# Nanobody substitutions against a bacterial EthD domain-containing protein

The target is an EthD domain-containing protein from bacteria.

Target sequence: MIKISFLYPHSKGGKFDMDYYLQRHMPRAIALFGAHPGYRGVAVERGLGAGAPGSDPAFTVMCHFLFESVPDFVAAAKAAGNELQLDIPNYTDAVPVVQISEVLTIG

Starting nanobody, numbered sequentially rather than by an antibody scheme: EVQLVESGGGLVQPGGSLTLSCAASGFTFSDLNFAWYRQAPGKKRELVAFILTDGGTFYMDSVKGRFTISRDNAKNSVYLQMNSLRAEDTAVYYCAALRIDILRLSWGQGTLVTVSS

Predicted structure:
């Protein structure tokens, strides 16, 4: 099981259209990725803050996709990735940080 | 739980038309996004089209201009109108529903479309 995280850095004056993201972008992403047999799910998270009280979060939004394996994700991204990347400016001016992780435990 | 039943598949000649239907139950229909997928023999499943709760649609390039996805909230049904059918459209077609509150897909059992002379 692997996790692909799209982490949208917070910046003062940065824009993130949560309604578009949840109502337009994420349904499209799930429809495209969900075709692949290795797709396992997604979580979307809004940043509430950093460790210090009242501080801005490091990331305004985080999206985590779950796939069986890295080859499964690469195959899904090859089919869908250009369409989803072209949609990013419709909801944010941030450049997402992408990390691929092995899931060691599930709670 | 969302239950999906596809119908309308069959044998059709190239250039012909076919309408697929998907009846949904077990959840509030107006809170679901829907998609049609297809899987040809020996091929991976691929998205064909999807429709949002507000009626917004998206089509893969291979079907744009030939296929139309629609929804009828009064009948709890989703449709795929397929026109100008080609041999490469031969596949099992699956209806899928997306619950937007949990971002989870549910799948129908599929209906076979064969495009052949």
């Amino acid at each position: 099981m692997i996790k692909i995280s799209f982490l949208y850095p917070h910046s003062k004056g940065g824009k993130f259209d949560m309604d578009y993201y949840l109502q337009r972008h994420m349904p499209r992403a799930i429809a495209l990725f969900g075709a692949h047999p290795g797709y396992r799910g997604v979580a979307v998270e809004r940043g509430l803050g950093a460790g210090a009280p009242g501080s801005d979060p490091a990331f305004t939004v985080m999206c985590h996709f779950l796939f069986e394996s890295v080859p499964d994700f690469v195959a899904a991204a090859k089919a869908a990735g250009n369409e989803l990347q072209l949609d990013i400016p419709n909801y944010t001016d941030a450049v997402p940080v992408v990390q691929i992780s092995e899931v060691l435990t599930i709670g | 739980e969302v239950q999906l039943v596809e119908s309308g598949g069959g044998l059709v000649q190239p250039g012909g038309s076919l309408t697929l239907s998907c009846a949904a139950s077990g959840f509030t229909f107006s809170d679901l996004n829907f998609a049609w997928y297809r899987q040809a023999p020996g091929k991976k499943r691929e998205l064909v089209a999807f429709i949002l709760t507000d009626g917004g649609t998206f089509y893969m390039d291979s079907v744009k201009g030939r296929f139309t996805i629609s929804r009828d909230n009064a009948k709890n049904s989703v449709y795929l109108q397929m026109n100008s059918l080609r041999a490469e459209d031969t596949a099992v077609y699956y209806c899928a529903a997306l619950r937007i509150d949990i971002l989870r897909l549910s799948w129908g059992q599929g209906t076979l479309v064969t495009v052949s002379s």

All structures and effects on binding here are computed predictions, not measurements.

## F34V

Problem: Would F34V, in the binder's CDR1, make predicted binding worse or better?

Solution: Worse. Binder F34 has no steady contact with the target, yet with valine the complex cannot be modelled confidently. Contacts do not explain this, though the ring may support the nanobody's own fold. The starting sequence remains the working design.

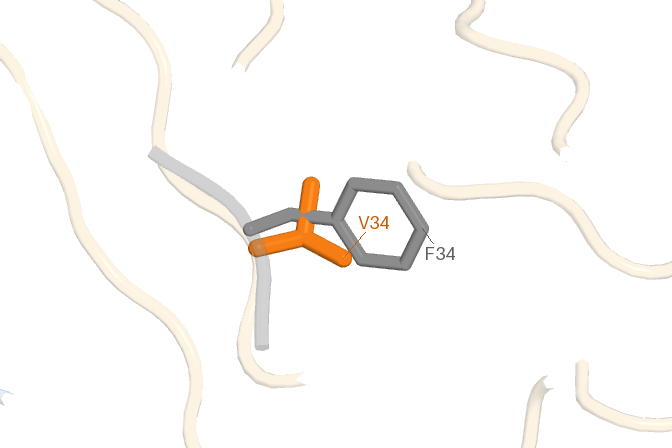
F34V, with no target residue near enough to draw; close-ups show old side chains in gray, new ones in orange and target residues in blue. These views use one predicted model apiece and draw its polar contacts as dashes; only those that persist from model to model count as bonds in the text.

## L52Q + L105T

Problem: With L52Q + L105T, is the binder predicted to hold the target more firmly?

Solution: No, less firmly. L52 in CDR2 rests against target R24 and P27, and L105 in CDR3 against target I30 and G34. With both made polar, no reliable binding arrangement emerges. Lost hydrophobic packing is a plausible cause, but the blame cannot be divided between the substitutions. Neither is kept.

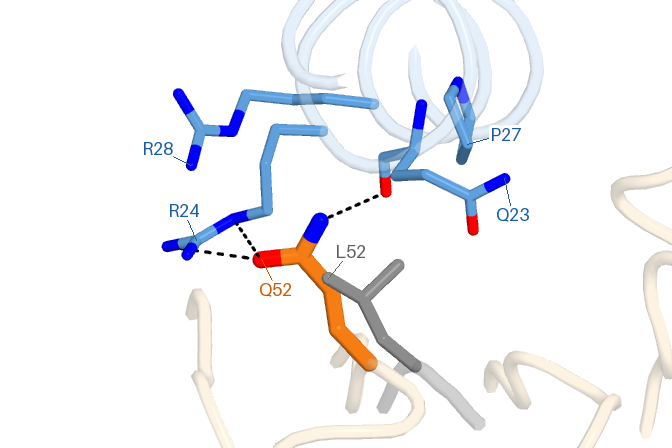
L52Q beside target Q23, R24, P27 and R28.

## I100V

Problem: If I100V is the only difference from the working design, does predicted binding stay the same?

Solution: No, it increases. I100 in CDR3 only grazes target Q23, and valine, one carbon smaller, has no steady target contact, so the contacts offer no clear reason for the gain. I100V enters the working design.

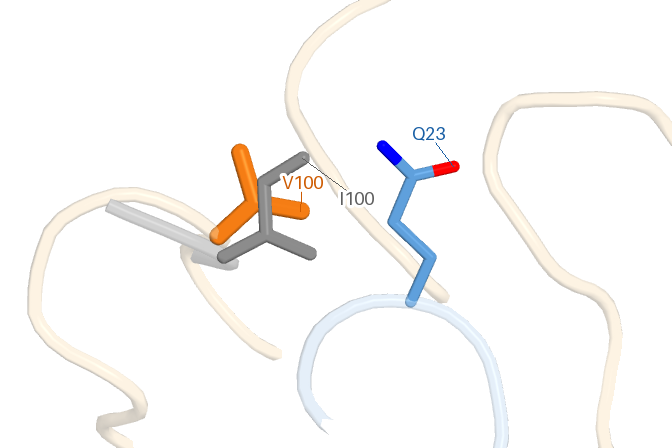
I100V near target Q23.

## F58R

Problem: Would F58R make the modelled binder worse or better at binding?

Solution: Much worse. In the working design, F58 in CDR2 lightly touches target R28. Arginine would bring a positive charge near that positive side chain, and repulsion may be why this candidate cannot be placed with confidence. F58 stays.

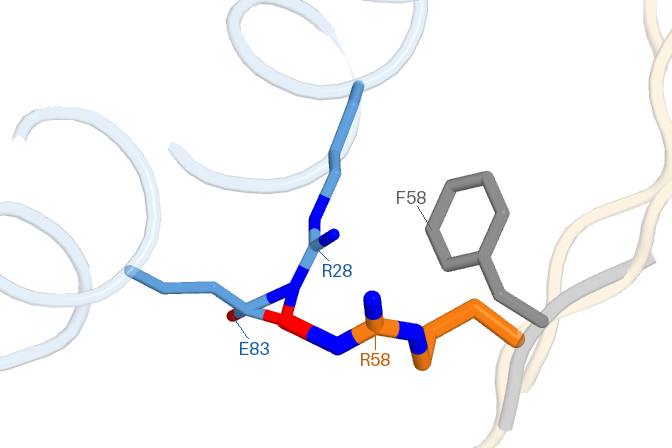
F58R with target R28 and E83.

## L105D

Problem: Given L105D, is the binder expected to grip more firmly?

Solution: No, about as firmly as before. Binder L105 lies against target I30 and G34, whereas the aspartate just brushes target Y39 and R40 in a shifted pose. Binder F50 moves from target P27 to R28, and binder L98 from target P27 to A31. Binder Y37 gains target G34, while binder L103 loses target I30. These exchanges may roughly cancel, and the working design keeps L105.

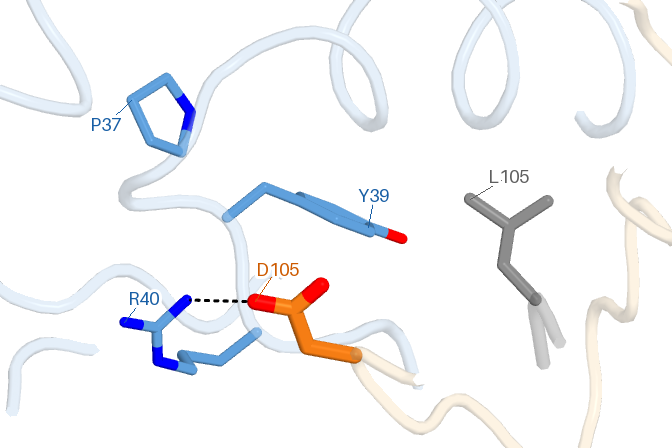
L105D near target P37, Y39 and R40, with the old binder laid onto the new pose.

## F50V

Problem: With F50V as the sole change, does computed binding remain the same?

Solution: No, it decreases. The ring of F50 in CDR2 covers P27 and A31 on a helical stretch of the target, while valine hardly reaches A31. These small nonpolar residues seem to need a binder side chain large enough to span them. F50 is retained.

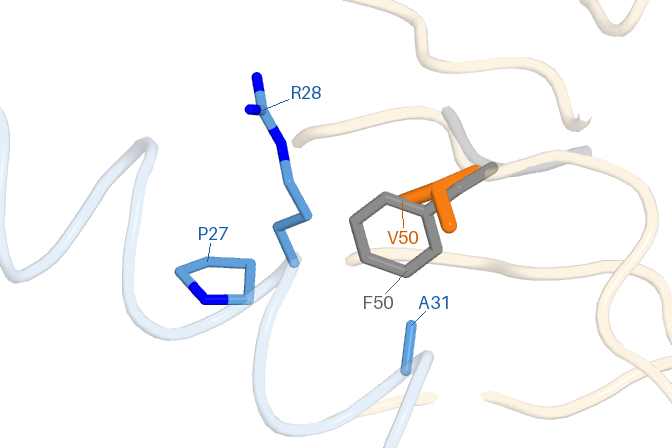
F50V facing target P27, R28 and A31.

## L52I

Problem: Is L52I predicted to make binding worse or better?

Solution: Far worse. Binder L52 sits against target R24 and P27, but the isoleucine candidate has no dependable pose. The two side chains match in size and are both hydrophobic, which points to shape: branching next to the backbone may fit poorly here. The substitution is dropped.

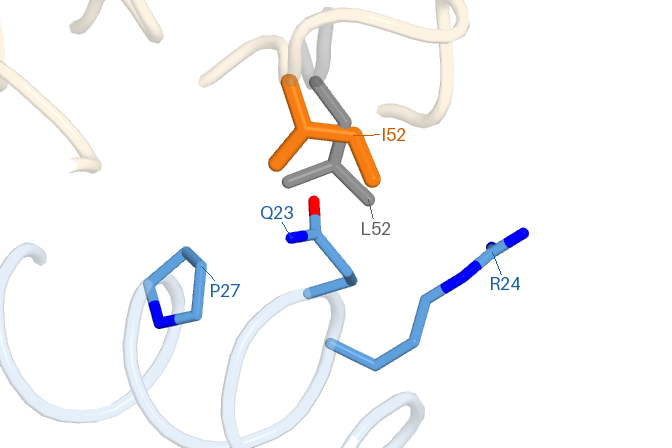
L52I with target Q23, R24 and P27.

## D31N + L103F

Problem: Carrying D31N + L103F, does the modelled binder hold on more firmly?

Solution: Yes, more firmly. L103 in CDR3 meets target I30 and V42. Phenylalanine keeps both and also reaches target L22, M26 and V44, apparently filling more of a hydrophobic patch between helix and strand. Position 31 in CDR1 makes no steady contact as either residue. The contacts suggest L103F matters more, although this candidate does not separate the two. Both join the working design.

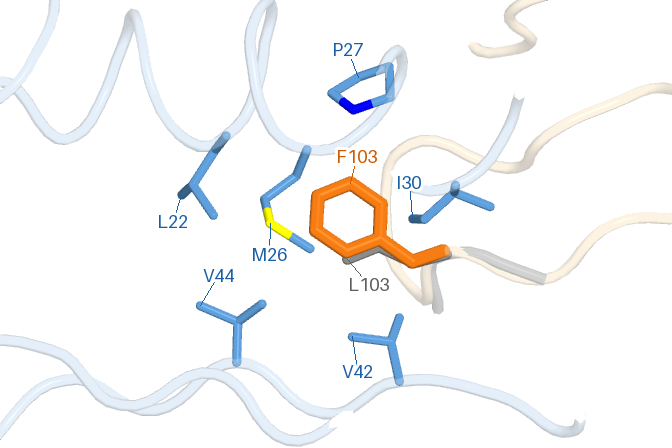
L103F among target L22, M26, P27, I30, V42 and V44.

## F58Y + F103I

Problem: If only F58Y + F103I distinguishes a candidate from the working design, is predicted binding unchanged?

Solution: No, it falls sharply, and the binder's placement becomes uncertain. F58Y adds a hydroxyl to a ring that rests on target R28. F103I removes the ring lying among target L22, M26, I30, V42 and V44. The latter looks more damaging, but the pair alone cannot establish that. Neither is carried forward.

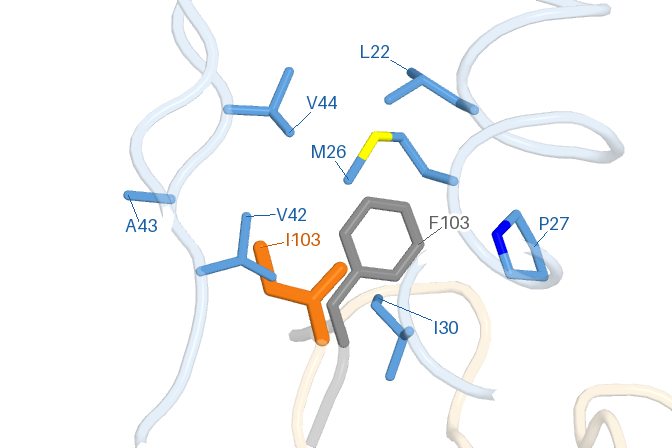
F103I with target residues including L22, M26, I30, V42 and V44.

## F50D + D54N

Problem: Would F50D + D54N, both in CDR2, leave computed binding worse or better?

Solution: Much worse, with no convincing model of the complex. F50D puts a charge where a ring covers nonpolar target P27 and A31. D54N removes the charge that forms a salt bridge with target R24. Either could be costly, and the working design keeps F50 and D54.

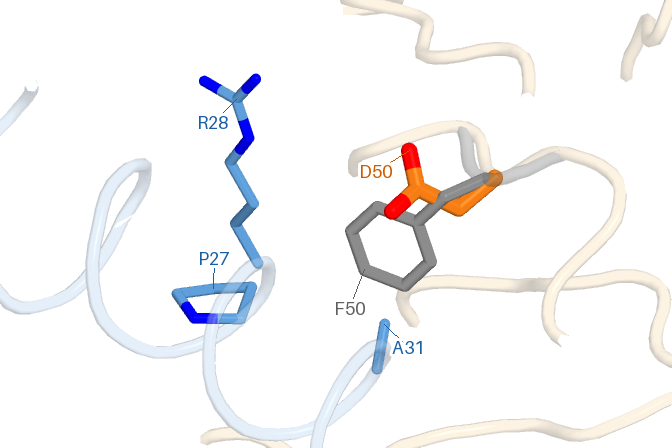
F50D near target P27, R28 and A31, with the variant laid onto the earlier design's pose.

## D54E

Problem: With D54E, is a firmer hold on the target predicted?

Solution: No, a far weaker one. Glutamate preserves the salt bridge to target R24, and binder F58 even gains contact with target E83, so the contacts do not account for the loss. The longer, more flexible side chain may form the bridge less favorably. D54 stays.

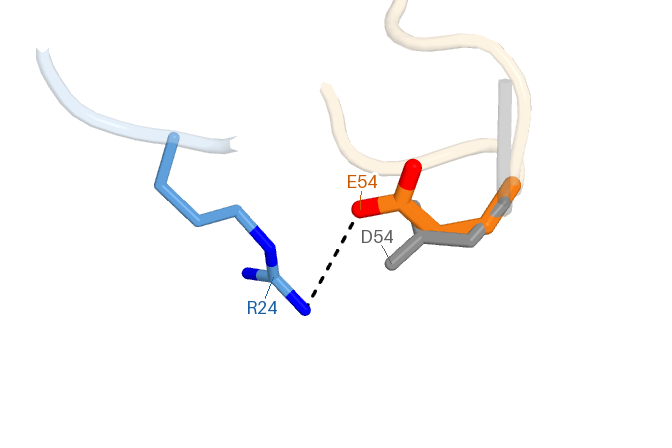
D54E beside target R24.

## V100L + I102T

Problem: If V100L + I102T is the only difference, does modelled binding remain the same?

Solution: Yes, about the same. In CDR3, L100 skims target Q23 where valine has no steady contact, and position 102 has none before or after. Elsewhere, binder F58 picks up target E83 and binder L105 loses target G34. Both substitutions appear peripheral, and neither is adopted.

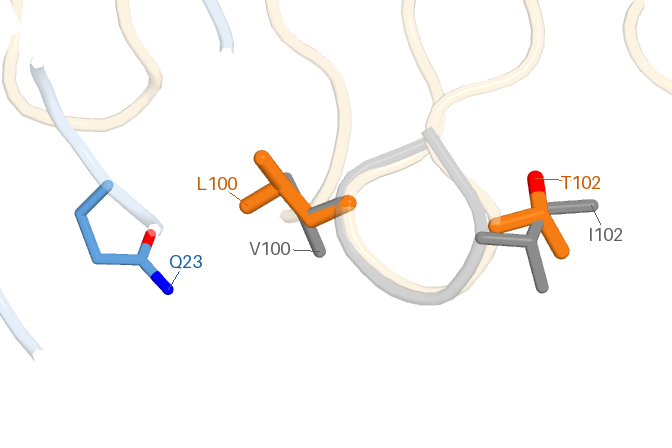
V100L + I102T with target Q23.

## F103R

Problem: Is F103R expected to make the binder worse or better at binding?

Solution: Far worse. Binder F103 nestles among target L22, M26, I30, V42 and V44, and with arginine no trustworthy pose is found. None of those side chains can offset a positive charge, so burying one there is probably expensive. F103 remains.

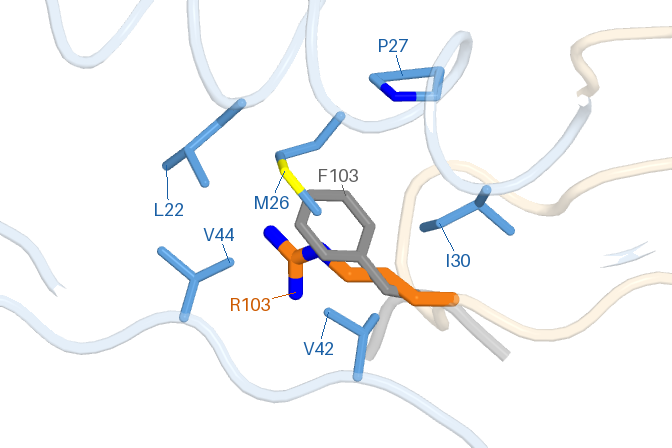
F103R among target L22, M26, P27, I30, V42 and V44.

## G56Y

Problem: Given G56Y, does the binder attach more firmly in the prediction?

Solution: No, less firmly. G56 in CDR2 scarcely meets target R24. Tyrosine leans on that arginine and hydrogen-bonds to target R28, while binder F58 gains target E83. The added contacts leave the decline unexplained; perhaps the loop needs a backbone shape that glycine adopts more easily. G56 is kept.

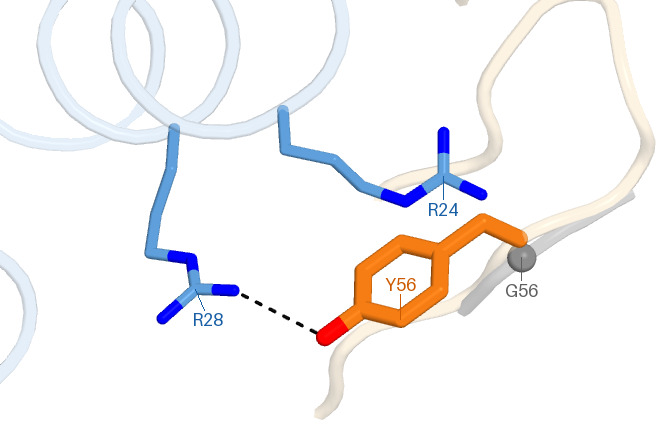
G56Y with target R24 and R28.

## L52Y

Problem: With L52Y as the only change, does predicted binding hold steady?

Solution: No, it increases greatly. Like leucine, tyrosine lies against target R24 and P27, and it adds a hydrogen bond to the backbone of R24. A flat ring with a hydroxyl at its tip seems to suit this site by combining packing with a polar anchor. L52Y enters the working design.

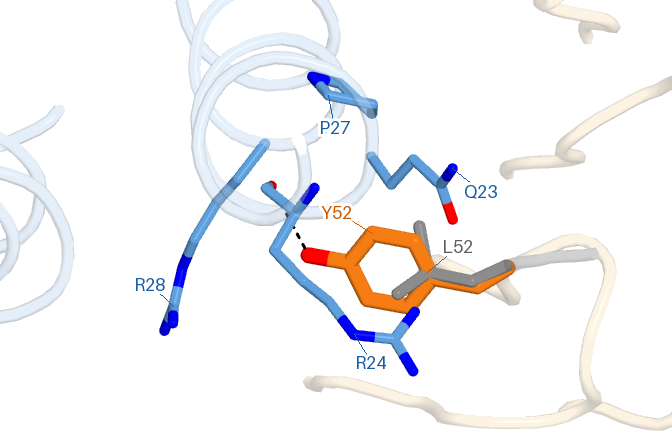
L52Y beside target Q23, R24, P27 and R28.

## D54V

Problem: Would D54V make modelled binding worse or better?

Solution: Much worse. Valine cannot form the salt bridge to target R24 and makes no steady contact in its place. Framework residue M60 of the binder also loses target L32. Together with D54E, this suggests that the position needs both aspartate's charge and its short reach. D54 is retained.

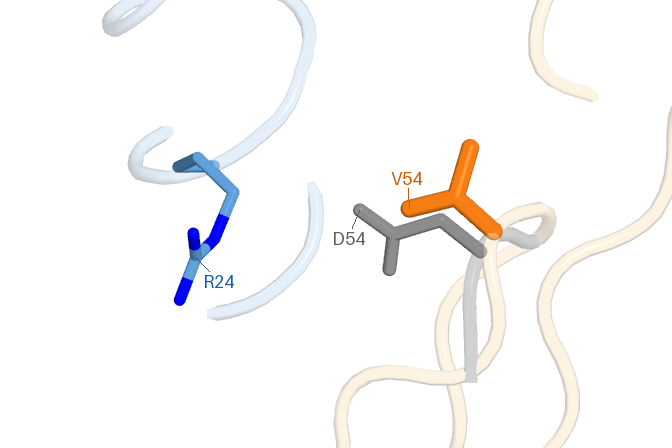
D54V near target R24.

## F103I

Problem: Carrying F103I alone, is the binder predicted to hold on more firmly?

Solution: No, far less firmly. Isoleucine still touches target I30 and V42 but gives up L22, M26 and V44. Binder R45 also loses its hydrogen bond to the backbone of target A35, and binder Y52 loses target P27. Underfilling the patch seems to loosen other parts of the interface, and the predicted loss occurs without F58Y. F103 stays.

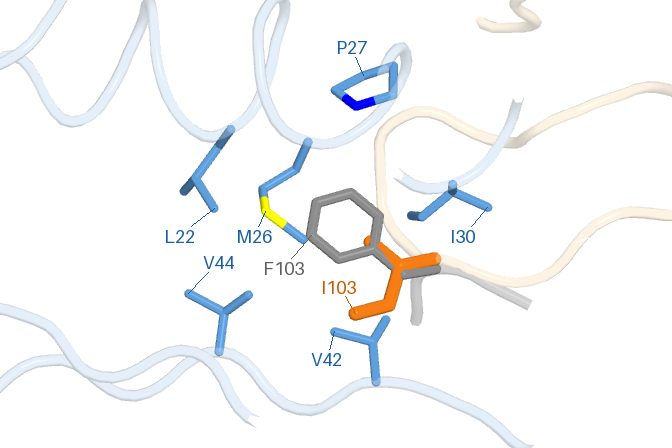
F103I among target L22, M26, P27, I30, V42 and V44.

## Y52K

Problem: If Y52K is the only difference from the working design, is computed binding the same?

Solution: No, it drops steeply, and the binder's position is no longer well defined. Lysine removes the tyrosine that rests on target R24 and P27 and bonds to the R24 backbone. It also brings a positive charge near target R24 and R28, which probably repel it. Y52 is kept.

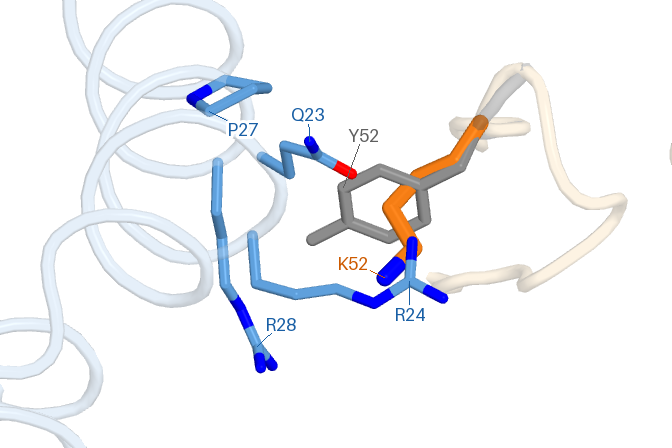
Y52K near target Q23, R24, P27 and R28, with the variant laid onto the earlier design's pose.

## D31N + L52Y + I100V + L103F

The best design of the series carries these four substitutions. It is predicted to bind far better than the starting nanobody, and its interface is modelled with confidence.

Final sequence: EVQLVESGGGLVQPGGSLTLSCAASGFTFSNLNFAWYRQAPGKKRELVAFIYTDGGTFYMDSVKGRFTISRDNAKNSVYLQMNSLRAEDTAVYYCAALRVDIFRLSWGQGTLVTVSS

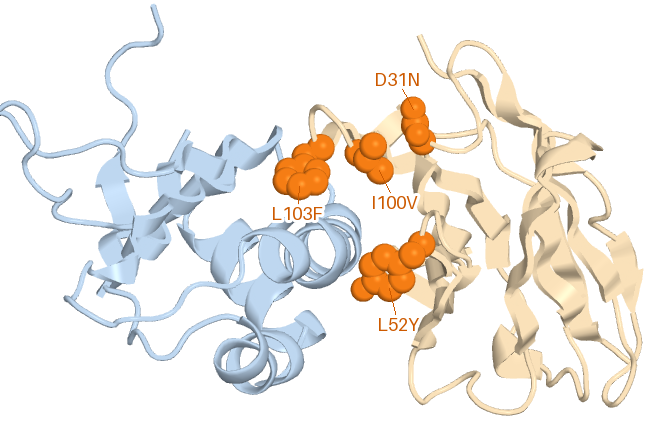
The whole final complex, with the target in pale blue, the binder in pale orange and the side chains that differ from the start as orange spheres.

## What this target wants from a binder

The predictions favor a binder that covers the target's helical surface from L22 to A35 and reaches the neighboring strand at V42 and V44. Binder position 103 does best with phenylalanine, which spans the hydrophobic patch between them. Position 52 does best with tyrosine, which both packs and hydrogen-bonds at target R24, and position 54 with aspartate, which pairs with that arginine's charge. Phenylalanine is also favored at binder position 50, over target P27 and A31, and at 58, against target R28.

The binder's framework contributes too, though no substitution tests these contacts. Its Y37 and R45 hydrogen-bond to the backbone of target A31 and A35 respectively, and its L47 and M60 meet target L32. In CDR3, L98 and L105 both touch target I30. Binder positions 100, 102 and 105 appear to allow some variation.

The predictions disfavor positive charge at binder positions 52 and 58, near the target's arginines, and at 103, in its hydrophobic patch. They also disfavor valine at binder positions 34, 50 and 54, and isoleucine at 52 and 103. Even a conservative substitution such as D54E, or one that adds contacts such as G56Y, can weaken predicted binding, so exact fit appears to matter alongside general chemistry.